# An antibody Fv against a bacterial nucleotidyl transferase domain

The target is a bacterial polymerase nucleotidyl transferase domain-containing protein.

Target sequence: MDWLTSEEIKAIGDFKKGVSHGLGENLKRLRLFGSKARGDYERESDLDVLVLVSERSYKIDRQITDVSADVMCEYLVRVSPFILTEEQYNMLKSLERRIIRDIEEEGVDL

Starting design, numbered sequentially along each chain: VH: QVQLQQSGAELVKPGASVKISCKASGYTFTGYFMNWVKQRPGKGLEWIGQIHPKNGDTNYNGKFKGKATLTADKSSSTAYMQFSSLTSEDSAVYFCARDKTKYYGMFGYWGQGTTLTVSS VL: DIQMTQTTSSLSASLGDRVSISCRASQDILYDLNWYQQKPDGTVKLLIHYALVLDSGVPSRFSGSGFGTDYSLTITNLEQEDIATYFCQQDHGSPLTFGAGTKLEIK

A model of the two together, with the target as the first chain:
């Protein structure tokens, strides 16, 4: 993560803490992906983060997006959660979807 | 300015109980977890547990469950840790520590420590 | 429980030196590691959180590095005020656990 700014690293850390606290055992994986994981970012690119959960609901999605909003308010850094259940992730992986290959090949576990 | 002021040193007999206080100032007491940490010479630091003063929710290190009781008084902005059935192994310096953020695990502010000596 | 191992219990260095203190976790903790400084008078201060992030007001000669199970605290241009014991601590799992500490002395 040497190419990320100090604020971006703080934002990632706080996002992880907030989502981990809110979701507990429902949270299965957090993984940075996209341009910021590759180091080929545009100046104002979002931090794209896979949020892998065991169950998904409106309440769970809201908990995750509330944390991303808190991080934006604190650091002026936009974290864009990509929320999937384990079942959805495995389905997309079995279909060899480009987004899953990018996450697995280029991503950084958080 | 965040300050955590702990109660003074205690000298007690084995089998007794003791209650150590941690008075907080300079921030919204109910907004952050308060943690307790034990330090014995040569044993390093041990996390005892934490309390959220807003609702009294606690998480304990299983090693200290049944030994330590954490409470908080919102009206005085004071956290407490009570030990029961003291033994010589409880002789240590005890710290209160506030989490840096509203999320727990990063101890951003520390009290001065309270020395507990359990001696027969 | 996640065990945190600091294999070096004490080290001596000269003023102006560069020193590194190692910390190993018994499992991958995914950067969930903090560093603390305890001065000889007993006062404790957070130096680094999330393995890499310098806490507010901490001199830039301190830095954190590592990933997975292996982490380090590096101090450059060592100063007299850096005489202390340094602890790592994981906040990846419960219970929260600390390393045994590394005492830094200036010769």
């Amino acid at each position: 993560m040497d190419w990320l700014t100090s604020e971006e690293i703080k934002a990632i850390g706080d996002f992880k803490k907030g989502v981990s606290h809110g979701l507990g055992e429902n949270l299965k994986r957090l993984r940075l992906f996209g341009s910021k994981a590759r180091g080929d970012y545009e100046r104002e690119s979002d931090l794209d983060v896979l949020v892998l959960v065991s169950e998904r609901s409106y309440k769970i999605d809201r908990q995750i997006t509330d944390v991303s909003a808190d991080v934006m308010c604190e650091y002026l850094v936009r974290v864009s959660p990509f929320i999937l259940t384990e079942e959805q992730y495995n389905m997309l992986k079995s279909l060899e979807r480009r987004i899953i290959r990018d996450i697995e090949e280029e991503g950084v576990d958080l | 300015q965040v300050q955590l002021q702990q109660s003074g040193a205690e000298l007690v007999k084995p089998g007794a109980s003791v209650k150590i206080s941690c008075k907080a100032s300079g921030y919204t007491f109910t907004g952050y977890f308060m943690n307790w940490v034990k330090q014995r010479p040569g044993k390093g630091l041990e996390w005892i547990g934490q309390i959220h003063p807003k609702n009294g929710d606690t998480n304990y290190n299983g090693k200290f469950k049944g030994k330590a009781t954490l409470t908080a008084d919102k009206s005085s902005s004071t956290a407490y840790m009570q030990f029961s059935s003291l033994t010589s192994e409880d002789s240590a310096v005890y710290f209160c520590a506030r989490d840096k953020t509203k999320y727990y695990g990063m101890f951003g502010y520390w009290g001065q420590g309270t020395t507990l000596t359990v001696s027969s | 429980d996640i065990q945190m191992t600091q294999t070096t219990s004490s080290l001596s260095a000269s003023l102006g030196d560069r020193v590194s203190i190692s910390c190993r976790a018994s499992q991958d903790i995914l950067y969930d590691l903090n560093w603390y400084q305890q001065k000889p008078d007993g006062t404790v201060k957070l130096l680094i959180h999330y393995a890499l992030v310098l806490d507010s007001g901490v001199p830039s000669r301190f830095s954190g590095s590592g990933f997975g199970t292996d982490y380090s605290l590096t101090i450059t241009n060592l100063e007299q005020e850096d005489i202390a014991t340094y602890f790592c601590q994981q906040d990846h799992g419960s219970p929260l656990t600390f390393g045994a500490g590394t005492k830094l002395e200036i010769k």

Nothing here was measured: every structure and every effect on binding is a computed prediction.

## The light chain's loops

Q: Take the light chain first (prefix L:, with H: for the heavy chain and no prefix for the target). What does the substitution L:L30V in CDR-L1 do?

A: Predicted affinity is essentially unchanged. Like leucine, valine rests against D109 and L110 in the target's C-terminal loop, and its backbone still hydrogen-bonds to K16. A main-chain bond needs no particular side chain, and the shorter residue apparently covers this spot just as well. The starting sequence remains the working design.

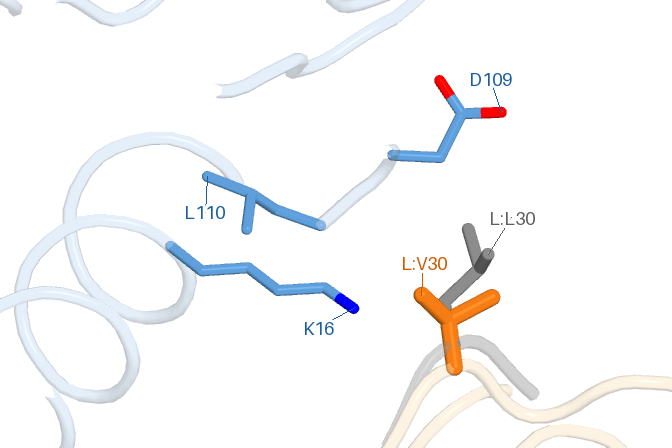
L:L30V beside K16, D109 and L110, with the old side chain in gray, the new one in orange and target residues in blue. These views use one predicted model apiece and draw its polar contacts as dashes; the text counts only contacts that most of the models share.

Q: What happens with L:L52R, in CDR-L2?

A: This candidate ranks much better. Leucine lay against I9, whereas arginine reaches the target's N-terminal loop, forming a salt bridge with D2 and a hydrogen bond to the backbone of L4. A long, positively charged hydrogen-bond donor plausibly suits a loop that offers a carboxylate and exposed main chain.

The pose also shifts. H:Y103 now meets D14, and H:Y104 lies against K17 with a backbone hydrogen bond to it. Meanwhile H:M106 leaves K17, and L:L30 gives up K16 and D109. The benefit may come from this whole rearrangement, and L:L52R enters the working design.

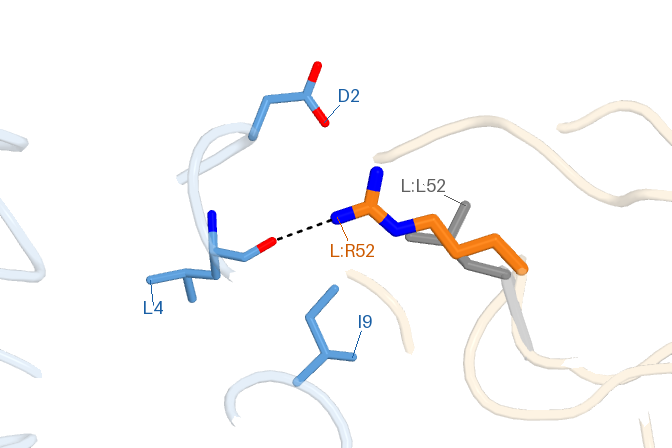
L:L52R with D2, L4 and I9, the old binder laid onto the new pose.

Q: How does the pair L:R52S/L:H92E, in CDR-L2 and CDR-L3, compare?

A: Predicted affinity decreases sharply. Serine only grazes I9, and the arginine's links to D2 and L4 are gone. At L:92, glutamate replaces histidine's hydrogen bonds to K16 with a salt bridge. The pose moves again, undoing the contacts that H:Y103 gained with D14 and H:Y104 with K17. Losing the arginine is the likely cause, though this pair alone cannot establish that. Neither substitution is kept.

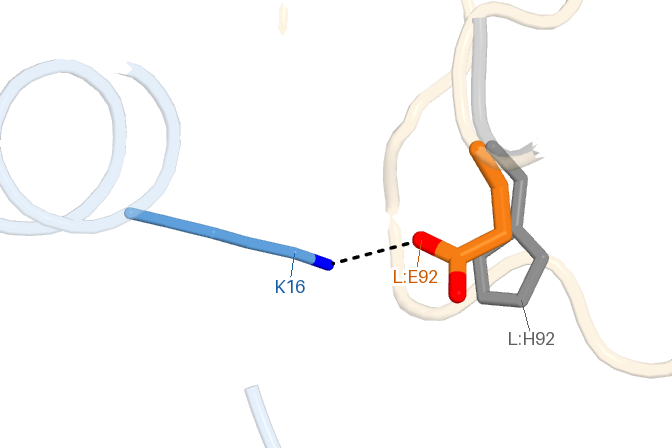
L:H92E next to K16, the old binder laid onto the new pose.

## CDR-H3 and CDR-L1

Q: In CDR-H3, what comes of exchanging one ring for another with H:Y103H?

A: The candidate ranks far worse. Tyrosine lies across D14, K17 and G18 on a target helix, where glycine's lack of a side chain leaves room for a broad ring. With histidine, the prediction settles on no reliable pose, so its contacts cannot be read. A smaller, more polar ring may cover this patch too poorly. The tyrosine stays.

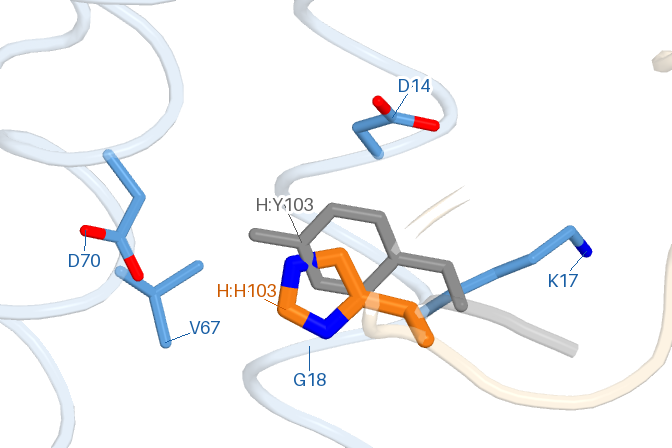
L-chain aside, H:Y103H is shown with D14, K17, G18, V67 and D70.

Q: And L:Y31Q, in CDR-L1?

A: It is predicted to bind worse. Tyrosine rests on I9 and hydrogen-bonds to the backbone of M1, while glutamine finds no lasting partner. L:V53 picks up I9, but L:F67 leaves M1, H:Y104 stops packing on K17, and L:H92 loses a hydrogen bond to K16. Glutamine can form hydrogen bonds too, so what it lacks is probably the ring's flat, nonpolar surface. The working design is unchanged.

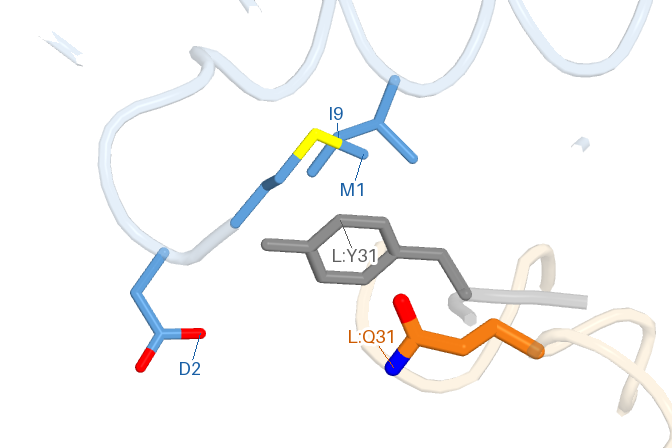
L:Y31Q with M1, D2 and I9.

Q: What if CDR-H3 carries an aliphatic side chain, as in H:Y103L?

A: Predicted affinity decreases by a wide margin. Leucine still meets D14 and K17 but misses G18. Elsewhere, H:K102 loses its salt bridge with D70, and L:Y50 comes away from K17. Taken with the histidine result, this suggests that neither a small ring nor hydrophobicity alone replaces tyrosine's broad face. The substitution is dropped.

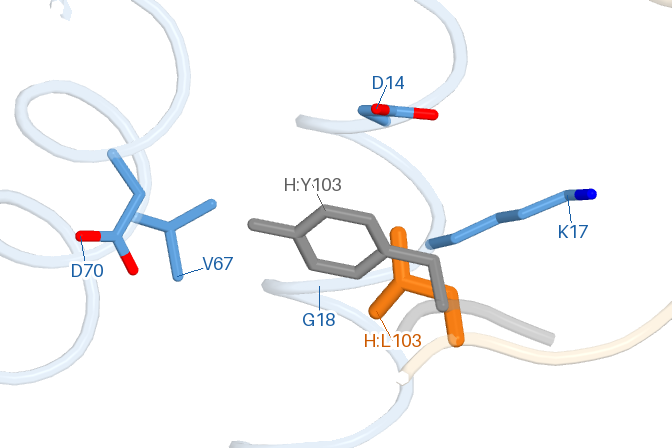
H:Y103L among D14, K17, G18, V67 and D70.

Q: Where does H:K102N/L:Y31M, with a change in each of these loops, land?

A: It ranks much worse. The pair removes the lysine that bridges to D70 and the tyrosine that contacts M1 and I9. Asparagine has no charge and methionine no ring, so either could matter. No dependable pose emerges to help separate their effects, and both are discarded.

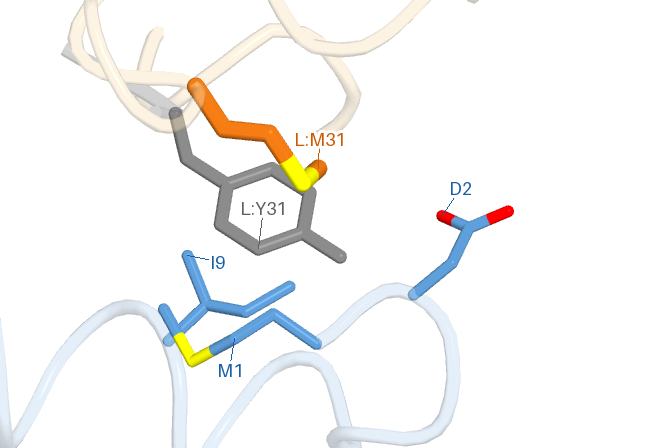
L:Y31M near M1, D2 and I9, the variant laid onto the earlier design's pose.

Q: Both positions keep a ring in H:Y103F/L:Y31H. What is the outcome?

A: This candidate is predicted to bind far worse. Phenylalanine retains D14, K17 and G18 and also reaches V67 and V71. Histidine at L:31, however, holds no stable contact, and the losses around L:F67, H:Y104 and L:H92 repeat those seen with glutamine. That resemblance casts suspicion on L:Y31H, but the missing hydroxyl at H:103 may also contribute. Wider contact at one position does not guarantee a better design, and the pair is set aside.

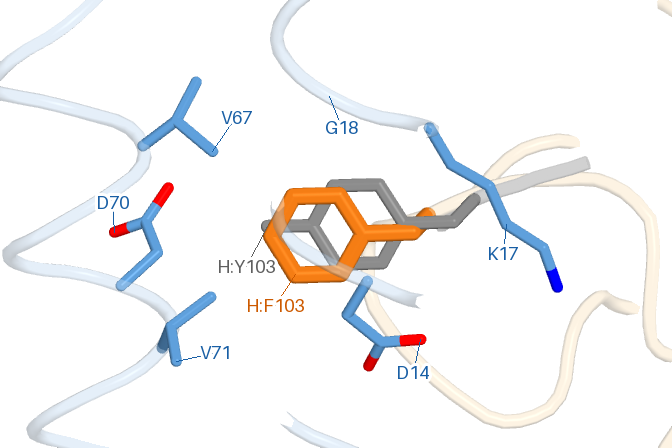
H:Y103F with D14, K17, G18, V67, D70 and V71.

## Around K16 and K17

Q: What follows from L:Y31F/L:D91G, in CDR-L1 and CDR-L3?

A: Predicted affinity increases. Phenylalanine gives up the hydrogen bond to M1 but packs against M1, I9, I12 and G13, a largely nonpolar patch. Glycine at L:91 loses the salt bridge with K17 and hardly meets it at all. The lysine still finds a partner, because L:D32 switches over from K16. In addition, H:Y104 reaches H21, and L:Y50 hydrogen-bonds to the backbone of G13.

A nonpolar ring at L:31 would fit the poor showing of the glutamine, methionine and histidine candidates. Still, neither substitution is tested alone, so the credit is shared. Both join the working design.

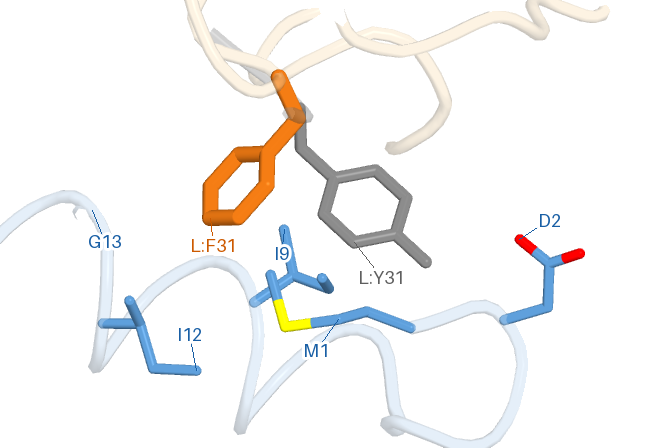
L:Y31F with M1, D2, I9, I12 and G13.

Q: What does H:G105Y, further along CDR-H3, bring?

A: It ranks far below the working design. Tyrosine only brushes K17, just as glycine did, so the added bulk buys no real contact. H:K102 gains packing on D70 and H:Y104 a hydrogen bond to H21, while L:Y50 loses its bond to G13. These changes hardly explain so large a drop. The loop may need glycine's small size or backbone freedom, and the glycine is retained.

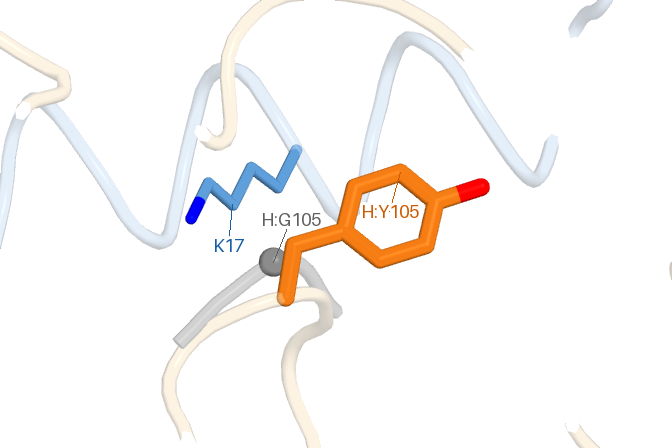
H:G105Y beside K17.

Q: How does L:H92E fare on its own?

A: It ranks about level. Glutamate turns histidine's hydrogen bond with K16 into a salt bridge, while H:F33 and H:Y104 both lose contact with H21. The effects may cancel, or the charge pair may add little, since charged groups pay a price for shedding water. The result also points toward L:R52S as the costly half of the earlier pair, although the background has since changed. Histidine stays.

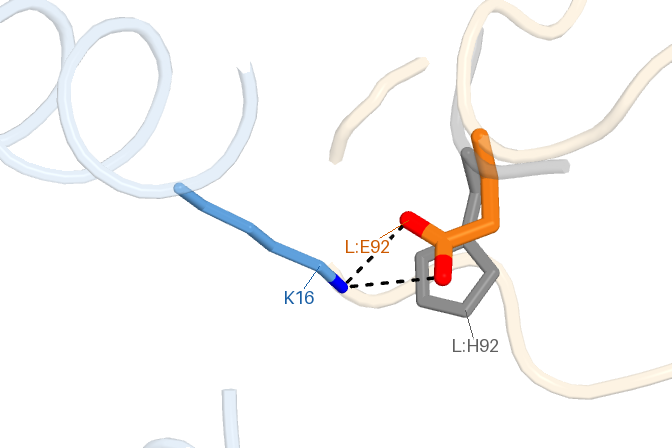
L:H92E facing K16.

## The edges of the interface

Q: What does L:L30V do in the present working design?

A: The candidate is predicted to bind better. Leucine and valine both rest on L110, so the contacts do not account for the gain. The pose and the neighbor at L:31 have changed since valine was first tried, and the compact side chain may fit these surroundings more easily. A substitution that is neutral in one background can matter in another. L:L30V is carried forward.

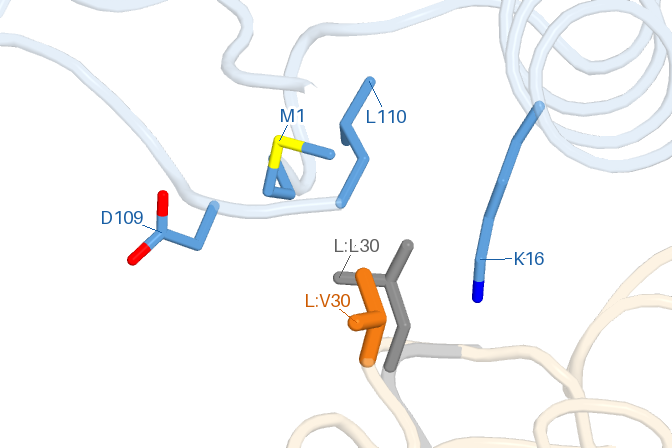
L:L30V with M1, K16, D109 and L110.

Q: What is the effect of exchanging basic residues in CDR-H3 with H:K102R?

A: There is no appreciable change in predicted affinity. Lysine forms a salt bridge with D70, and arginine makes no consistent contact with the target. That bridge therefore seems dispensable, at least while the position stays long and positively charged. The working design keeps lysine.

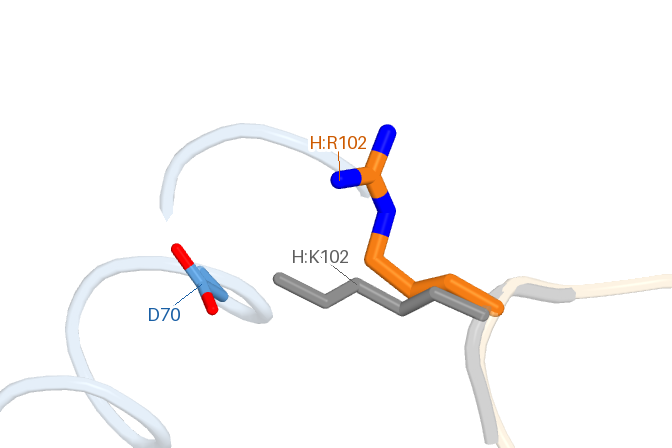
H:K102R near D70.

Q: What about H:F33Q/H:G105K, in CDR-H1 and CDR-H3?

A: Predicted affinity decreases steeply. Phenylalanine packed against H21, and glutamine has no regular partner. Lysine at H:105 scarcely reaches K17 and brings a like charge near it. H:Y103 gains a hydrogen bond to D70, but H:Y104 loses its backbone bond to K17, and L:F31 leaves G13. Either substitution could be responsible, although both candidates that replace H:G105 do badly. Neither change is adopted.

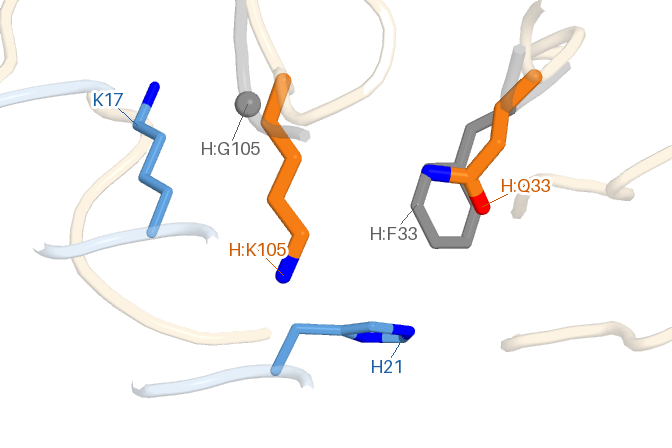
H:F33Q/H:G105K with K17 and H21.

Q: How do H:K102R/L:H92E behave together?

A: The pair ranks much the same as the working design. Arginine again forgoes D70, glutamate again bridges to K16, and H:F33 and H:Y104 again leave H21. L:R52 adds a hydrogen bond to the backbone of M1. These two individually neutral substitutions remain neutral in combination, and neither is taken up.

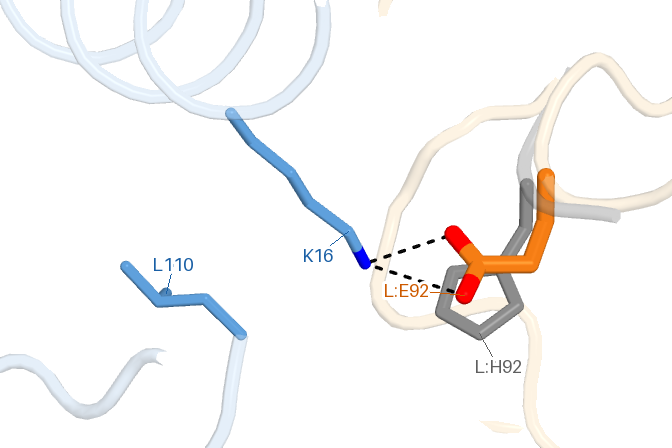
L:H92E with K16 and L110.

## The whole interface

The best design overall carries L:L30V/L:Y31F/L:L52R/L:D91G, with the heavy chain unchanged. It ranks far better than the start, and its interface is predicted with confidence.

Final design: VH: QVQLQQSGAELVKPGASVKISCKASGYTFTGYFMNWVKQRPGKGLEWIGQIHPKNGDTNYNGKFKGKATLTADKSSSTAYMQFSSLTSEDSAVYFCARDKTKYYGMFGYWGQGTTLTVSS VL: DIQMTQTTSSLSASLGDRVSISCRASQDIVFDLNWYQQKPDGTVKLLIHYARVLDSGVPSRFSGSGFGTDYSLTITNLEQEDIATYFCQQGHGSPLTFGAGTKLEIK

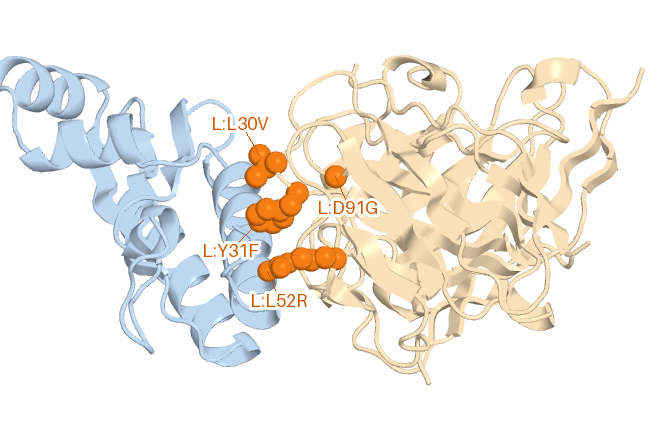
The whole final complex, with the target in pale blue, the binder in pale orange and the side chains that differ from the start as orange spheres.

The predictions favor aromatic side chains along the helix running from S6 to H21. H:Y103 covers D14, K17 and G18, and H:Y104 covers K17 and H21, with H:F33 also on H21. L:F31, which arrives together with L:G91, sits on M1, I9, I12 and G13. L:Y50, never varied, packs along the same helix and hydrogen-bonds to G13 and D14.

At the target's N-terminal loop, they favor arginine at L:52, whose hydrogen bond to the L4 backbone persists in the final model even though the D2 salt bridge does not. A compact valine at L:30 suits L110. L:D32 supplies the acidic partner for K17, while histidine or glutamate at L:92 serves K16, and lysine or arginine does equally well at H:102.

The predictions argue against histidine or leucine at H:103, glutamine and probably histidine at L:31, bulky residues at H:105, and probably a short side chain at L:52. They favor keeping the rings seated on the helix over adding salt bridges for their own sake.